Side-chain changes in a minibinder against a putative zinc-binding dehydrogenase

This site on a putative zinc-binding dehydrogenase presented a mixed chemical problem: a largely helical surface of leucine, methionine and alanine, bordered by charged side chains. A binder had to cover the nonpolar stretch while leaving those charges with water or a suitable partner. Every structure and binding outcome described here was computed, and none was measured.

Target sequence: MFLRIRHPQEQLAAVAPLLCAGITTYSPLRHWQAGPGKKVGVVGIGGLGHMGIKLAHAMGAHVVAFTTSESKREAAKALGADEVVNSRNADEMVAHVKSFDFILNTVAAPHNLDDFTTLLKRDGTITLVGAPATPHKSPEVFNLIMKRRAIAGFYDWRHSRNSGDARFFAPNMASWLI

Starting binder, 67 residues with two helices facing the target: MSFFEMLLKMAQNFWANYIAEIEQHVKRGAGSADNERFYDRKERELLRFISMMFRLMAMYTEWARNQ

Step 1 combined L7M and I22F in the binder's first helix and was predicted to impair binding severely. Leu7 had rested against target Val15, and Ile22 against target Ala58 and Met59. The variant could not be placed reliably, so its contacts were unknown. A phenyl ring may have been too bulky at position 22, but the two mutations were not tested separately. The starting sequence remained the working design.

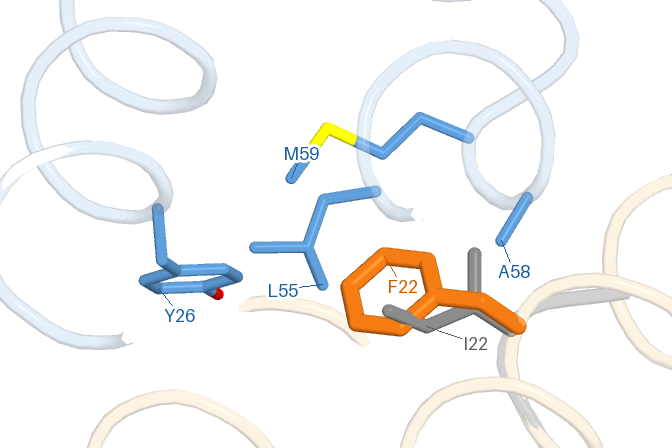
I22F beside target Tyr26, Leu55, Ala58 and Met59, with the old side chain in gray, the new one in orange and target residues in blue. In every panel, a dashed line is a polar contact in that particular model; the description keeps to bonds found in a majority of the models.

Step 2, E36D in the second helix, left predicted binding about the same. Both Glu36 and the shorter Asp36 formed a salt bridge with target Arg30, suggesting that the charge pair could accommodate either length. The working design kept glutamate.

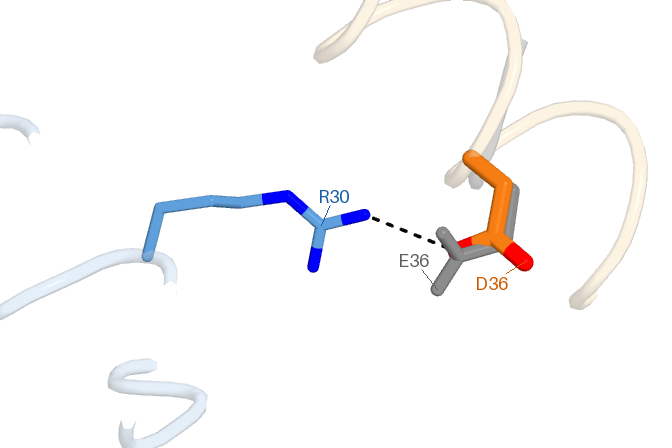
E36D with target Arg30.

In step 3, M53V and M57I together made no appreciable difference to predicted binding. Both put branched side chains in place of flexible ones on the second helix. Val53 met target Leu19 as methionine had, while position 57 moved from target Leu12 to Trp176 and the binder shifted its pose. One nonpolar contact may have compensated for another. Neither mutation was retained.

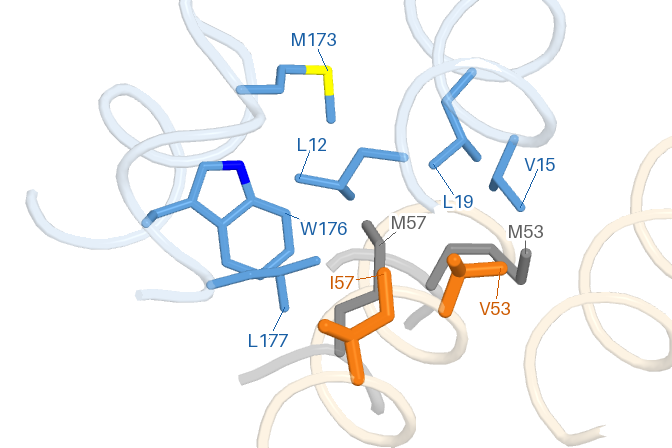
M53V and M57I among target Leu12, Val15, Leu19 and Trp176.

Step 4 introduced S51E, and binding was predicted to stay much as before. Ser51, on the second helix, had touched target Asn162 and hydrogen-bonded to its backbone, whereas Glu51 found no lasting partner. Binder Leu7 also lost contact with target Val15, and binder Phe54 with target Phe169. These interactions apparently contributed little on balance. Serine stayed.

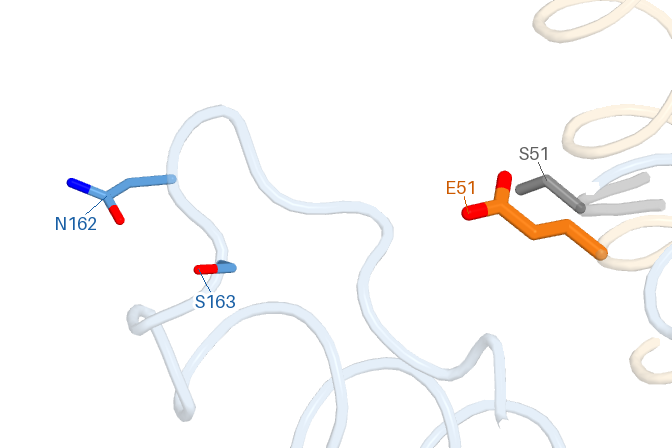
S51E near target Asn162 and Ser163.

Step 5 tried S51H, with essentially no effect on predicted binding. Histidine also gave up the contact with target Asn162 without forming a steady replacement. The serine's hydrogen bond thus seemed dispensable, perhaps because water could satisfy the same backbone group. The mutation was set aside.

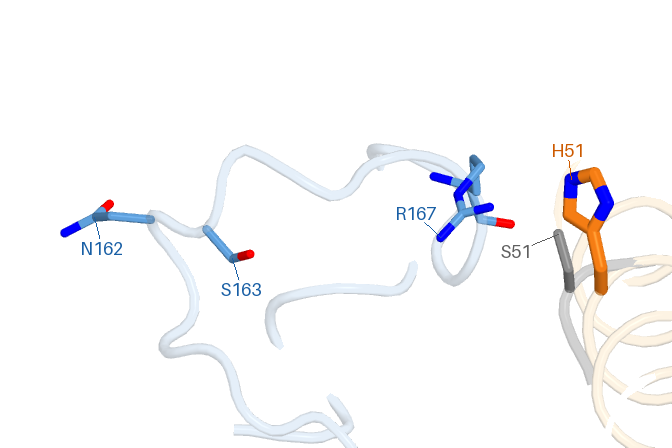
S51H near target Asn162, Ser163 and Arg167.

W15F, in step 6, was predicted to improve binding. From the middle of the first helix, Trp15 had lain against target Gly22, Met51 and Leu55. Phe15 kept Gly22 and Met51 but exchanged Leu55 for Leu18, while binder Phe54 lost target Phe169. Glycine leaves a shallow hollow on a helix, and the smaller, wholly nonpolar ring may have fitted there more comfortably than the indole. This variant became the working design.

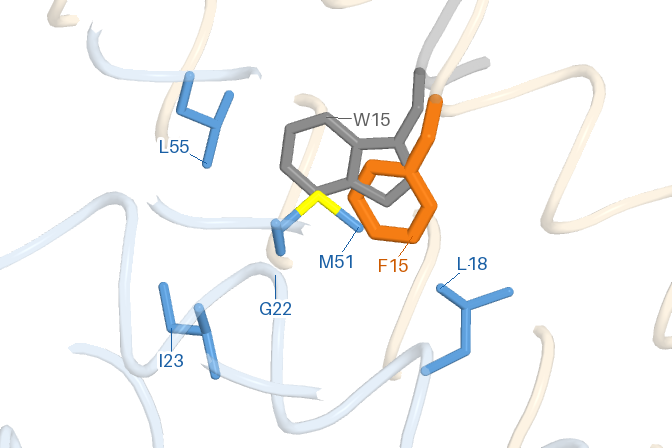
W15F among target Leu18, Gly22, Met51 and Leu55.

Step 7 made I22Y, which was predicted to impair binding greatly. Ile22 had sat against target Ala58 and Met59, and with tyrosine no dependable arrangement of the complex emerged. This time the effect belonged to position 22 alone. Together with the earlier phenylalanine variant, it suggested that the space suited a compact aliphatic group and could not take an aromatic ring. Isoleucine was kept.

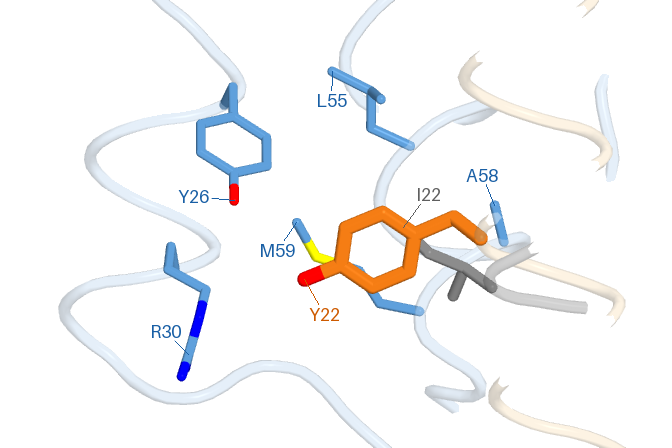
I22Y with target Tyr26, Arg30, Leu55, Ala58 and Met59.

With Y39F in step 8, predicted binding was effectively unchanged. Tyr39, on the second helix, had contacted target Tyr26, Arg30 and Met59. Phe39 no longer leaned on Tyr26 but preserved the other contacts and a backbone hydrogen bond to that residue. The binder's hydroxyl therefore appeared unimportant, though the working design retained it.

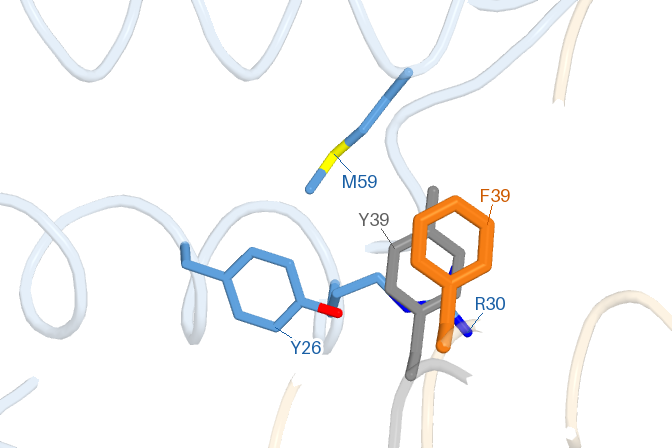
Y39F beside target Tyr26, Arg30 and Met59.

Step 9 paired I19W with R55Y, and the combination was predicted to impair binding sharply. Ile19, on the first helix, had lain along target Lys54, while Arg55, on the second, only grazed target Phe168. The variant had no trustworthy pose. Crowding by tryptophan against the target helix was plausible, but the tyrosine could also have contributed. Both were discarded.

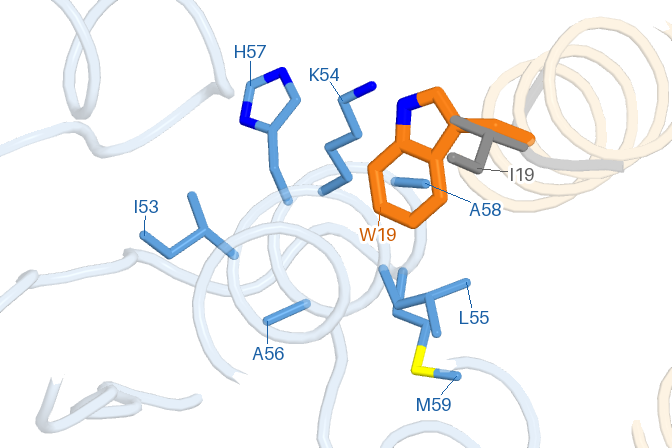
I19W, with the variant laid onto the earlier design's pose, near target Lys54, Leu55, His57 and Ala58.

Step 10, A11L in the first helix, was predicted to be roughly neutral for binding. Ala11 had touched target Leu18, and leucine reached Leu19 as well. Binder Phe3 and Tyr60 picked up target Leu12 and binder Phe54 picked up target His159, but binder Phe15 lost Leu18. Leucine may partly have taken over its neighbor's surface, so broader contact brought no evident benefit. Alanine remained.

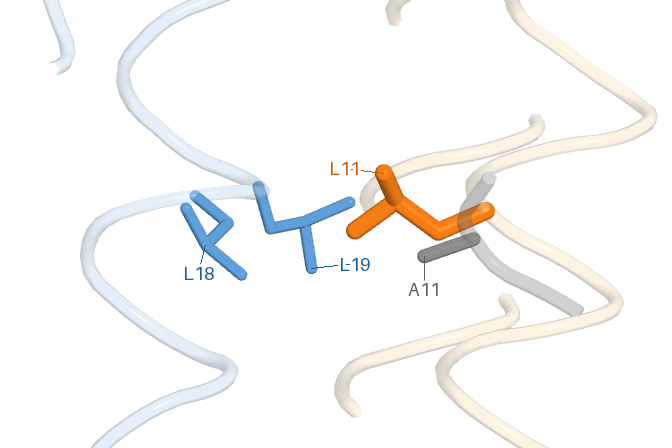
A11L with target Leu18 and Leu19.

In step 11, L46S and R55M were together predicted to impair binding heavily. Leu46, on the second helix, had nestled against target Ile23 and Tyr26, and serine held neither. Met55 engaged target Phe168 more fully than arginine had, yet binder Phe15 lost target Leu18 and Met51, and binder Phe49 lost target Leu19. A small polar residue in the middle of the nonpolar face seemed the likelier cause, although it was not tested alone. The pair was dropped.

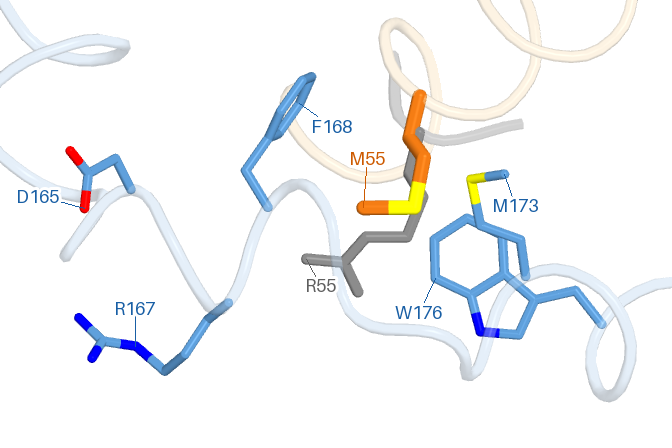
R55M near target Asp165, Arg167, Phe168 and Trp176.

Step 12 brought A16D and Y18M into the first helix and was predicted to improve binding. Ala16 had lacked a steady partner, whereas Asp16 just brushed target Lys54. Tyr18 had contacted target Tyr26 and Leu55, and Met18 kept only Tyr26. Attraction between aspartate and lysine might have helped, as might the flexibility of methionine, but the contacts did not settle the matter. Both mutations entered the working design.

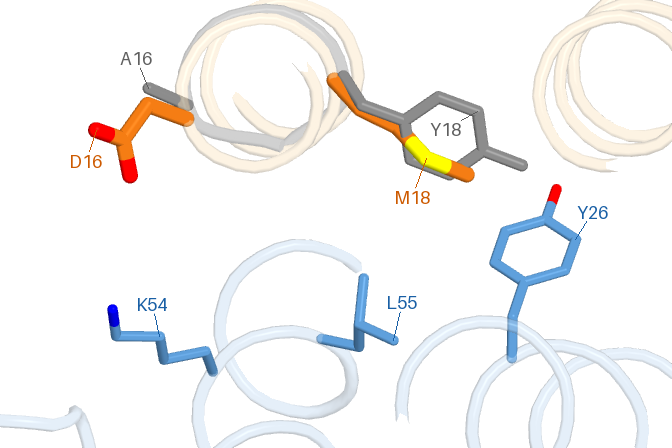
A16D and Y18M with target Tyr26, Lys54 and Leu55.

K42W, in step 13, scarcely altered predicted binding. Lysine and tryptophan at this second-helix position each made only glancing contact with target Tyr26, so the large ring probably buried little additional surface. A salt bridge appeared between binder Asp40 and target Arg30 without a clear overall gain. Lysine was kept.

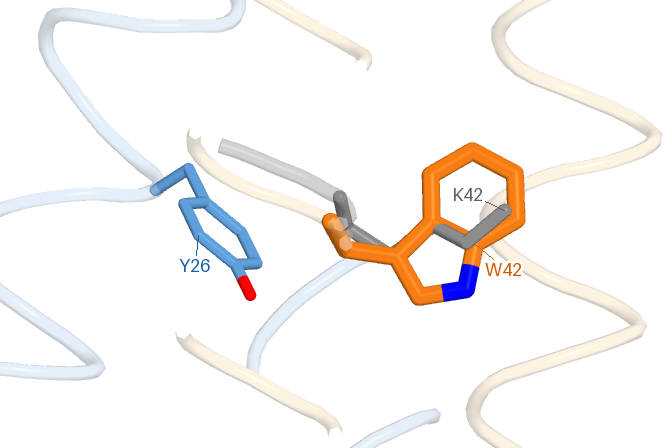
K42W beside target Tyr26.

Step 14 repeated Y39F, now alongside Asp16 and Met18, and predicted binding again held level. Phenylalanine preserved the contacts with target Tyr26, Arg30 and Met59, including the backbone hydrogen bond. This supported the inference that the hydroxyl added little. The mutation was not carried forward.

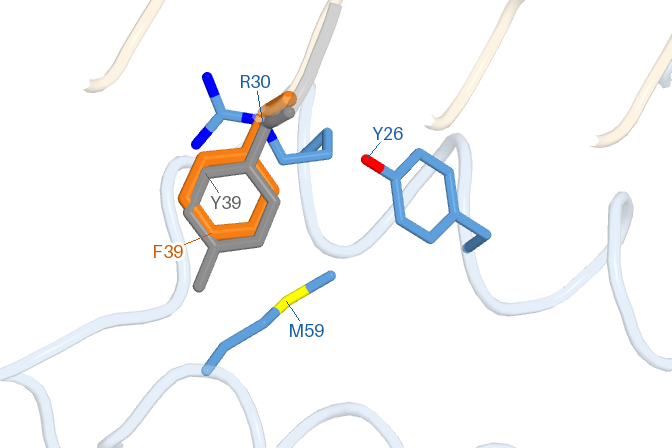
Y39F among target Tyr26, Arg30 and Met59.

Step 15 introduced F4P, which was predicted to improve binding. Pro4 touched target Pro8, Gln11 and Leu12, just as Phe4 had, and binder Tyr60 gained contact with target Leu12. Proline usually disrupts the middle of a helix but is well tolerated in the first turn, where its missing amide hydrogen is not needed. Its compact ring may have steadied the helix start or left room for Tyr60. The mutation was adopted.

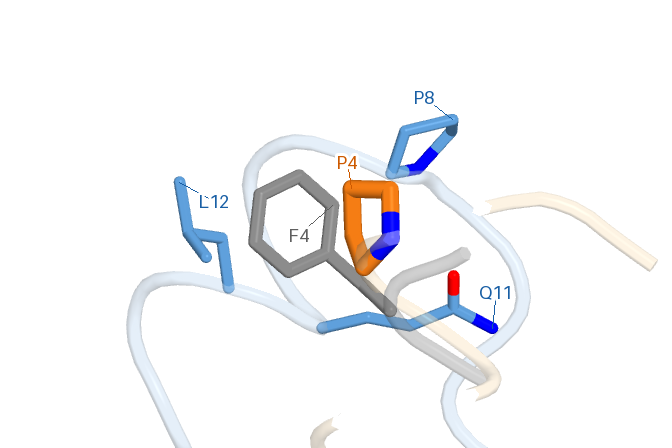
F4P beside target Pro8, Gln11 and Leu12.

The best design overall carried F4P, W15F, A16D and Y18M. Together they were predicted to improve binding greatly over the start, and the interface was modelled with confidence.

Final sequence: MSFPEMLLKMAQNFFDNMIAEIEQHVKRGAGSADNERFYDRKERELLRFISMMFRLMAMYTEWARNQ

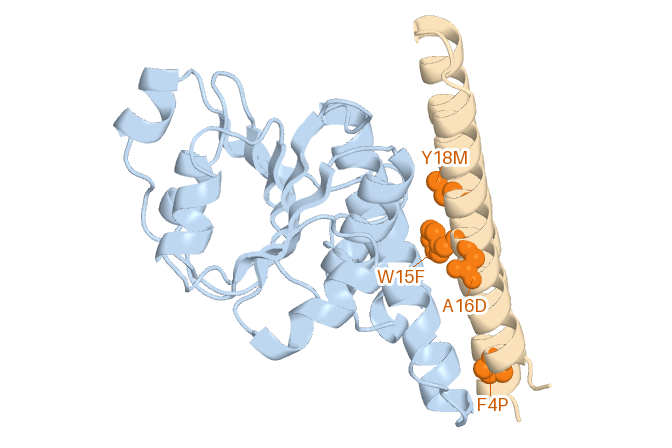
The whole final complex, with the target in pale blue, the binder in pale orange and side chains that differ from the start as orange spheres.

The predictions favored a continuous nonpolar face built from side chains of fitting size. On the first helix, that meant proline at position 4, phenylalanine rather than tryptophan at 15 over target Gly22, and isoleucines at 19 and 22 against target Lys54, Ala58 and Met59. Asp16 and Met18 were favored as a pair. On the second helix, Leu46 and a ring at 39 met the region around target Ile23, Tyr26 and Met59, while Phe49, Ile50, Met53 and Phe54 surrounded target Leu19. At the border, binder Glu36 and Glu43 paired with target Arg30 and Arg158, respectively, and aspartate served equally at 36.

Binder positions 11, 42, 51, 53 and 57 tolerated the substitutions tried, without predicted gain. The clearest thing to avoid was an aromatic ring at 22. A bulky ring at 19 and a small polar residue at 46 also appeared unfavorable, though each was seen only alongside a second mutation.